The target was the DUF4974 domain-containing protein from Butyricimonas faecalis.

Target sequence: MVYNEVEVPRGGEFDLILADGTTVWLNAGSKLRYPVEFVGKERRVFLEGEAYFAVAKDAGMPFRVEILQQTVEVLGTEFNVSGYTDEATIYTTLVTGKVKVATDSGENMILAPGEQSMLDCRDGHLDKREVDVEKVIAWKKGMFILEEQTLEQIMQKFARWYDMEIVYRDKELKDIVFKGVVPRYAELGEVLNILEKTNEVKFDIEERTVIVFK

Starting nanobody, numbered sequentially along the chain: EVQLLESGGGLVQPGGSLRLSCAASGRPFRSYIMGWFRQAPGKGREFVATITRVIGTTYYGDSVKGRFTISRDNSKNTAYLQMNSLRAEDTAVYYCAAAVILTNPNNMESDVDYWGQGTQVTVSS

All structures and binding effects here are computed estimates that only experiments could confirm.

In the variant with Pro28 to Asn and Ile55 to Gln, the predicted bond with the target was weaker than in the template, initially the starting nanobody. Ile55 in CDR2 had rested against the target's Arg33, Phe46, Leu47 and Glu48, while Pro28 in CDR1 only grazed its Asp104. No reliable pose emerged, perhaps because a polar amide suited that partly hydrophobic patch poorly.

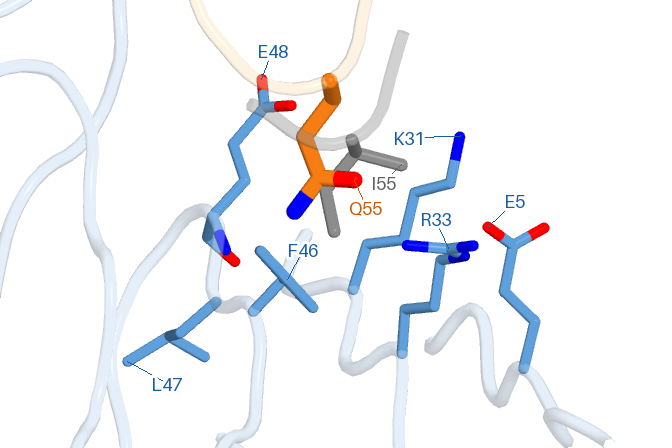
Ile55 to Gln near the target's Arg33, Phe46, Leu47 and Glu48, with the old side chain gray, the new one orange and target residues blue. The close-ups each come from a single predicted structure, whose polar contacts are dashed; the discussion ignores those that don't recur across predictions.

With Ile55 to Tyr, Tyr59 to Phe and Ile101 to Ser in place, the target was predicted to be engaged worse than by the template. The binding position became uncertain. Tyr59 had been peripheral, but tyrosine may have crowded the Ile55 site, and serine shortened a CDR3 side chain that had lain against the target's Asp86, Ala88 and Arg122.

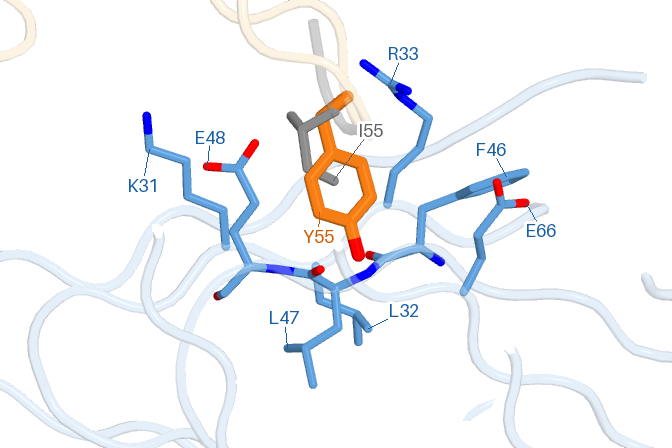
Ile55 to Tyr, laid onto the template's pose, near the target's Arg33, Phe46 and Glu48.

The sequence containing Arg30 to Asn, Ser31 to Pro and Ile101 to Gly was predicted to bind more loosely. In CDR1, Arg30 had formed salt bridges with the target's Glu66 and Asp104, and Ser31 had hydrogen-bonded to that aspartate. Charge, hydroxyl and the Ile101 side chain disappeared together, so the unresolved pose could not be traced to one loss.

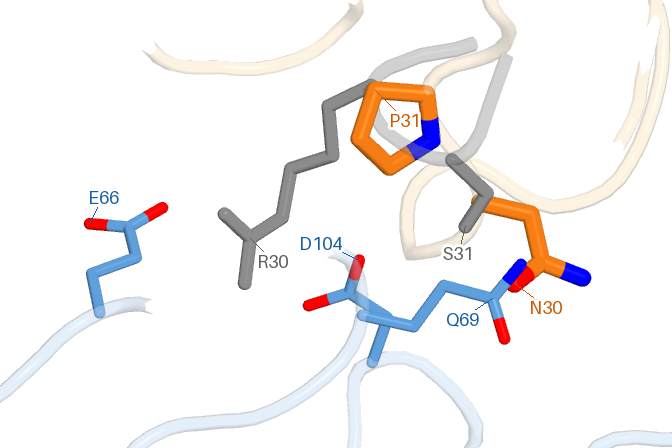
Arg30 to Asn and Ser31 to Pro, laid onto the template's pose, near the target's Glu66 and Asp104.

In the variant with Arg27 to Ile and Tyr59 to Phe, the modelled bond was weaker than in the template, with no dependable placement. The original residues had only brushed the target's Arg122 and Lys31, respectively, so the contacts did not explain the result.

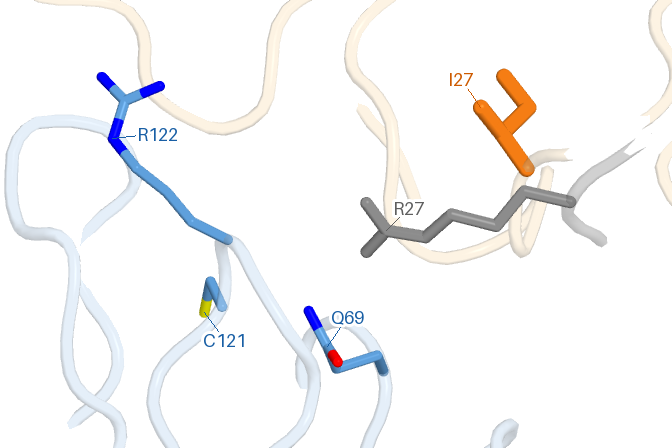
Arg27 to Ile near the target's Cys121 and Arg122.

With Ser31 to Thr, Val54 to Ile and Val100 to Pro in place, predicted engagement was worse, and the pose was uncertain. Val54 had sat against the target's Phe46, Glu66 and Leu68, and Val100 against its Cys121. The first two replacements each added a carbon and proline could have distorted CDR3, but their effects were inseparable.

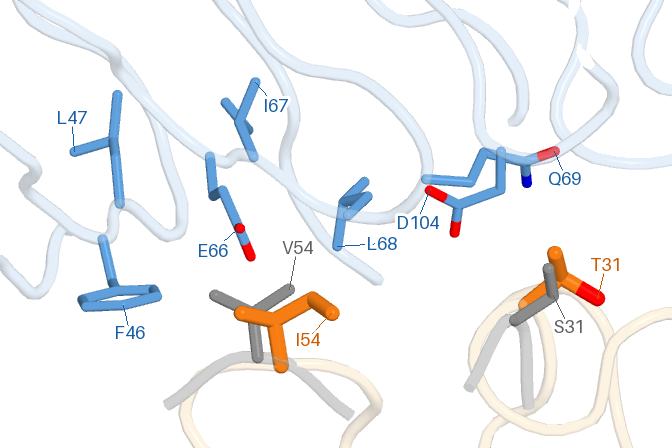
Val54 to Ile and Ser31 to Thr near the target's Phe46, Leu68 and Asp104.

The sequence containing Arg30 to Ser, Thr103 to Ile and Glu109 to Gly was expected to bind more loosely, and could not be placed reliably. Serine could not retain Arg30's salt bridges. In CDR3, Thr103 had touched the target's Asp86, possibly a poor neighbour for isoleucine, while Glu109 had no lasting contact.

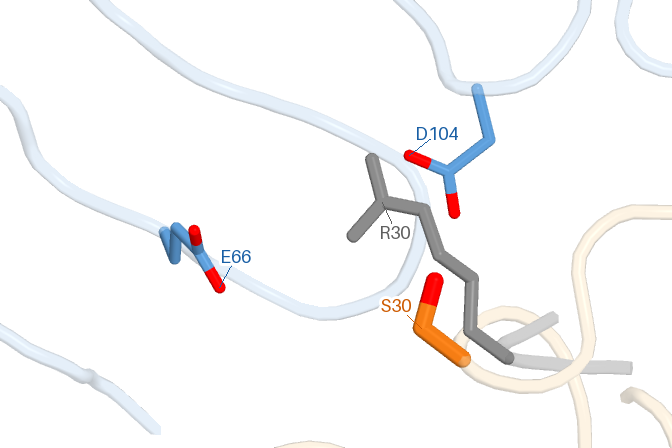
Arg30 to Ser near the target's Glu66 and Asp104.

In the variant with Arg30 to Ile and Gly56 to Arg, the computed bond was weaker than in the template. No clear pose formed. Isoleucine offered the target's acidic Glu66 and Asp104 no polar partner, and arginine added bulk to CDR2 where glycine had skimmed the target's Glu48; either might have mattered.

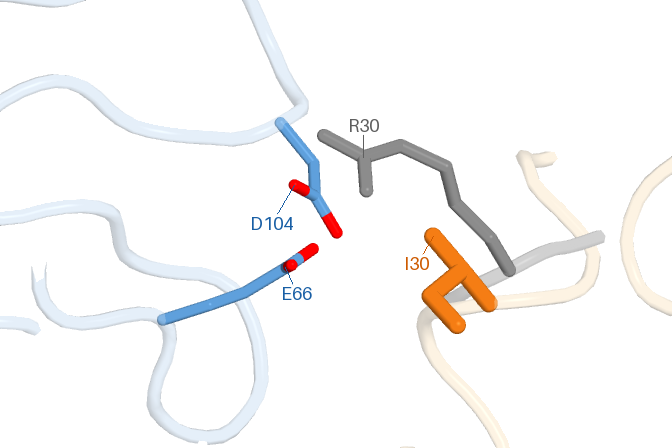
Arg30 to Ile near the target's Glu66 and Asp104.

With Ile55 to Thr and Leu102 to Tyr in place, the target was predicted to be engaged worse, in no well-defined position. Smaller, more polar threonine probably covered the patch around the target's Phe46 less well. Leu102 had bonded backbone to backbone with the target's Thr85, which tyrosine could in principle also do.

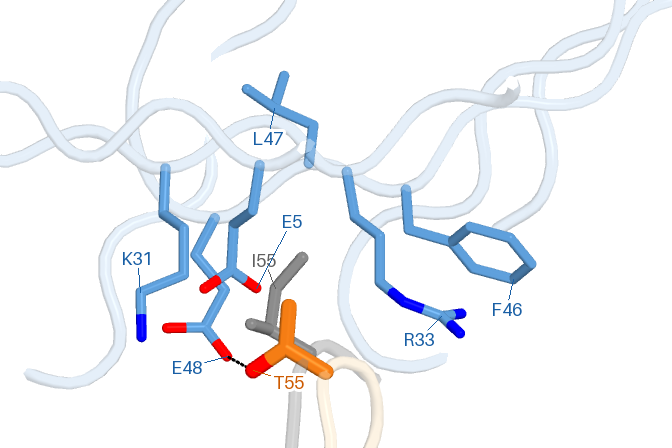
Ile55 to Thr near the target's Arg33, Phe46 and Leu47.

The sequence containing Arg53 to Asn and Val54 to Lys was predicted to bind more tightly. Asn53 kept arginine's contact with the target's Leu68. Lys54 gave up valine's contact with the target's Phe46 but formed salt bridges with its Glu66 and Asp104 and hydrogen bonds to the backbone of its Leu68 and Gln70. A long, positive side chain seemed well matched to this acidic site, although it was not tested alone. The nanobody's Arg30 meanwhile lost its bridge to the target's Glu66. This variant became the template.

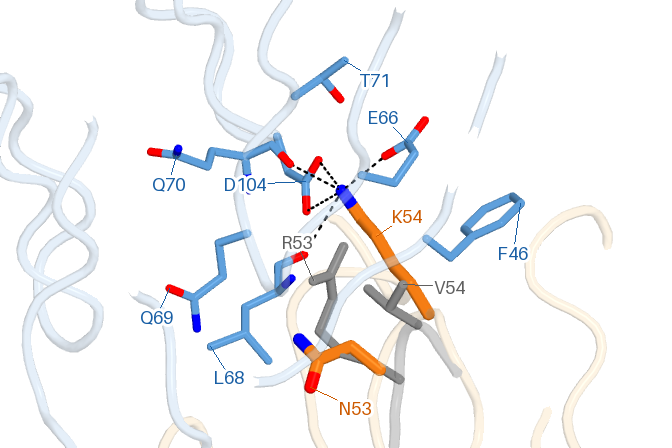
Val54 to Lys and Arg53 to Asn near the target's Glu66, Leu68, Gln70 and Asp104.

In the variant with Arg30 to Ser, Tyr32 to Phe and Thr103 to Arg, the predicted bond was much stronger than in the template. Ser30 hydrogen-bonded to the target's Asp104, which arginine had by then merely leaned on. Phe32 made no stable contact, and Arg103 only grazed the target's Asp86. Elsewhere, the nanobody's Arg27 gained hydrogen bonds to the backbone of the target's Cys121 and Arg122, while the nanobody's Ser31 lost its hydrogen bonds and its Asp113 lost a salt bridge to the target's Arg122. Ser30 had appeared in a poorer variant earlier and may have fitted now because Lys54 supplied the charge. All three replacements were carried forward.

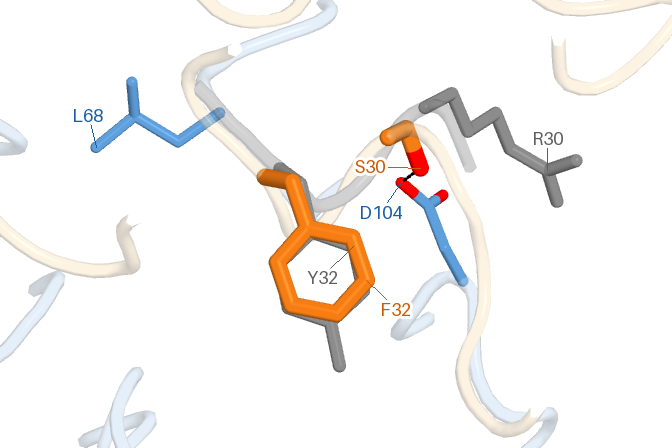
Arg30 to Ser and Tyr32 to Phe near the target's Leu68 and Asp104.

With Ser31 to Val and Leu102 to Pro in place, modelled engagement was far worse than with the template. Val31 made closer contact with the target's Gln69, but Pro102 lost the backbone bond to its Thr85. Proline lacks an amide hydrogen and restricts the backbone, making it the likelier cause. The nanobody's Arg27 and Lys54 also lost hydrogen bonds to the target's Cys121 and Arg33, respectively.

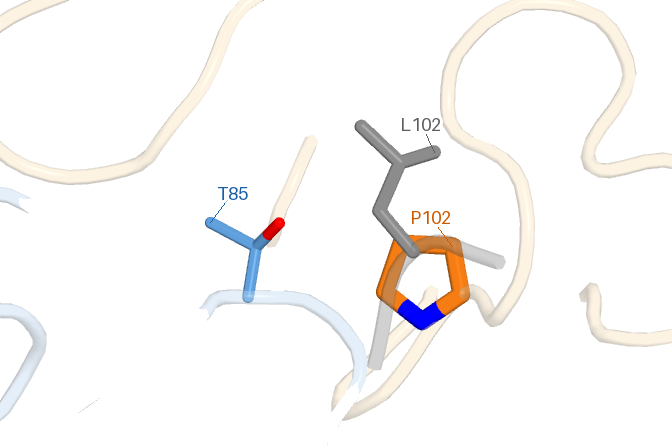
Leu102 to Pro near the target's Thr85.

The sequence containing Pro28 to Arg and Thr52 to Tyr was predicted to bind far more loosely, without a credible pose. Pro28 had nestled against the target's Asp104 and Ser105, and Thr52 in CDR2 had hydrogen-bonded to its Glu48 and touched its Thr85. Both replacements may have been too large for these sites.

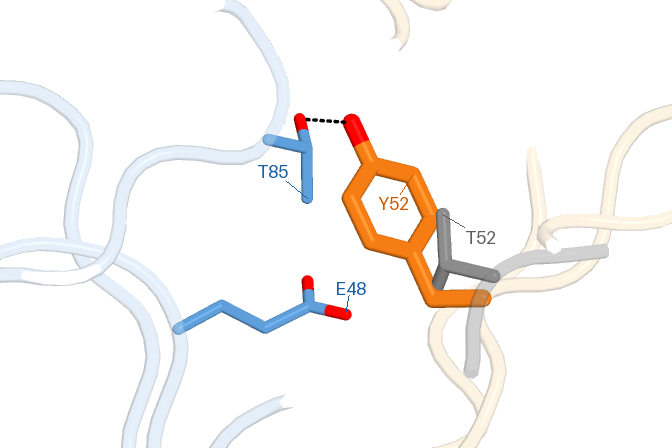
Thr52 to Tyr near the target's Glu48 and Thr85.

In the variant with Lys54 to Val, Arg103 to Thr and Asn106 to Glu, the computed bond was much weaker, and the placement was unreliable. Arg103 and Asn106 had made little or no contact. Losing lysine's salt bridges probably mattered most, especially with Arg30 no longer there to pair with the target's Glu66 and Asp104.

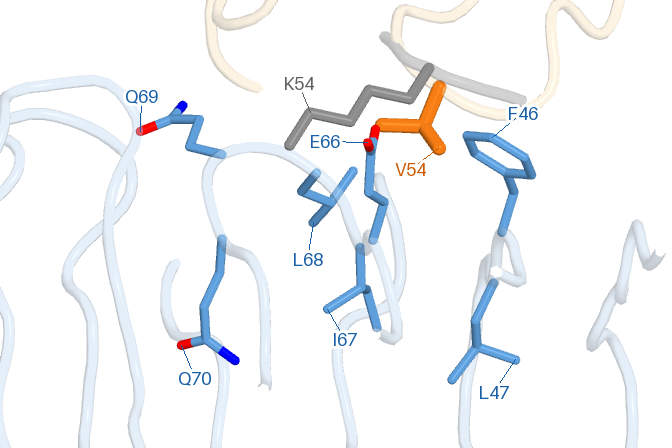
Lys54 to Val near the target's Glu66, Leu68 and Gln70.

With Ser30 to Thr and Val100 to Phe in place, the target was predicted to be engaged better than by the template. Thr30 preserved the hydrogen bond to the target's Asp104. Phe100 lay against the target's Cys121 and Arg122, as valine had, and its ring may have covered that loop more fully. The nanobody's Asp113 regained its salt bridge to the target's Arg122, while its Arg27 lost the bond to the target's Cys121. This variant became the template.

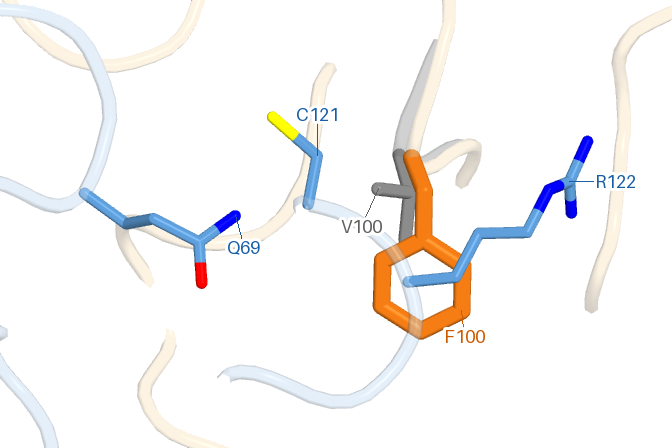
Val100 to Phe near the target's Cys121 and Arg122.

The sequence containing Pro28 to Phe, Ile55 to Gln and Gly56 to His was expected to bind far more loosely, and its pose was unresolved. Ile55 had been covering the target's strand residues Lys31 to Arg33 and Phe46 to Glu48. Glutamine again seemed a poor substitute, though the aromatic rings at 28 and 56 could also have caused crowding.

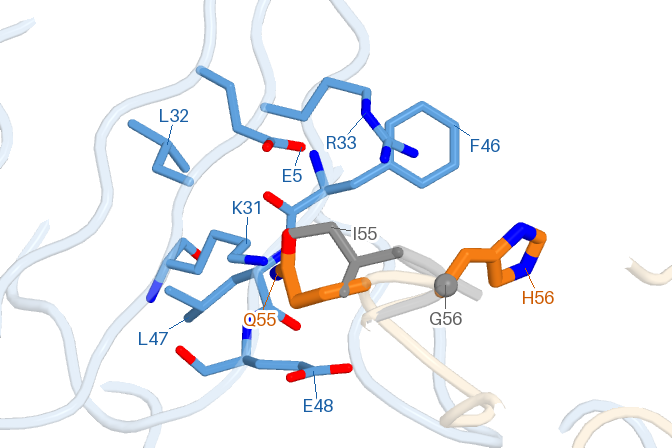
Ile55 to Gln and Gly56 to His, laid onto the template's pose, near the target's Arg33, Phe46 and Glu48.

In the variant with Arg27 to Lys, Ser31 to Leu and Thr57 to Glu, the predicted bond was much weaker than in the template. Lys27 lost arginine's hydrogen bond to the backbone of the target's Arg122, although Leu31 gained a backbone hydrogen bond with its Gln69. In CDR2, Glu57 traded threonine's hydrogen bonds to the target's Lys31 and Glu48 for a salt bridge with that lysine. It also approached the target's Glu5 and Glu7, where repulsion may have outweighed the gain.

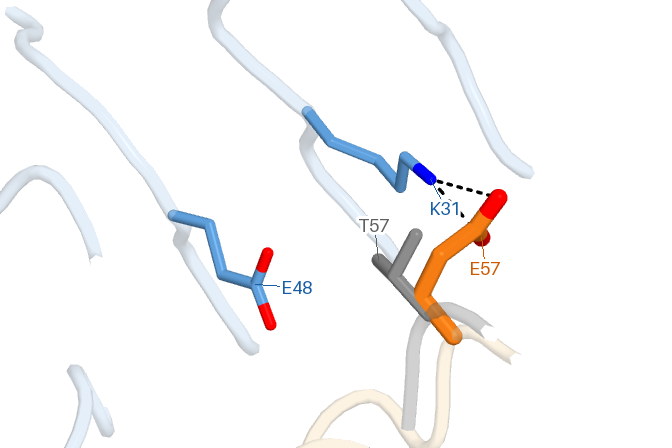
Thr57 to Glu near the target's Lys31 and Glu48.

The best design overall carried Arg30 to Thr, Tyr32 to Phe, Arg53 to Asn, Val54 to Lys, Val100 to Phe and Thr103 to Arg. It had a confidently modelled interface and was predicted to bind far better than the starting nanobody.

Final sequence: EVQLLESGGGLVQPGGSLRLSCAASGRPFTSFIMGWFRQAPGKGREFVATITNKIGTTYYGDSVKGRFTISRDNSKNTAYLQMNSLRAEDTAVYYCAAAFILRNPNNMESDVDYWGQGTQVTVSS

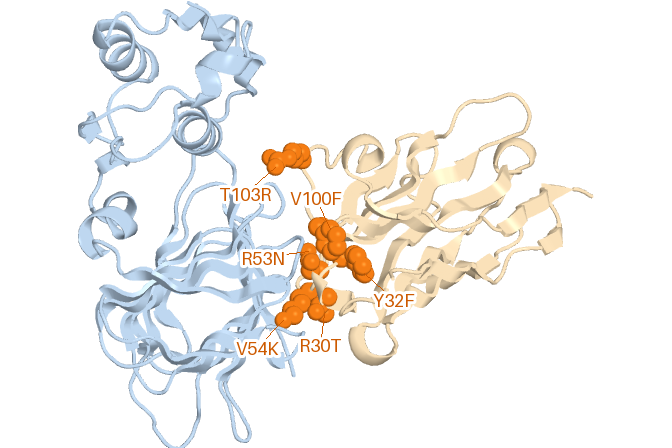
The final complex, with the target pale blue, the nanobody pale orange and side chains that differ from the start as orange spheres.

Although no replacement was tested alone, the predictions favored a CDR2 with hydrophobic Ile55 on the target's strands, positive Lys54 at its Glu66 and Asp104, and small hydroxyl side chains at 52 and 57 beside its Glu48. In CDR1, they favored Arg27 reaching the backbone of the target's Arg122, compact Pro28 and, given Lys54, serine or threonine at 30 bonding to the target's Asp104. In CDR3, they favored hydrophobic Phe100 and Ile101 and acidic Asp113 around the target's Arg122, with Leu102's backbone free to bond to its Thr85. They argued against polar or aromatic residues at 55, bulky ones at 28, 52 and 56, negative charge at 57, and proline at 100 or 102.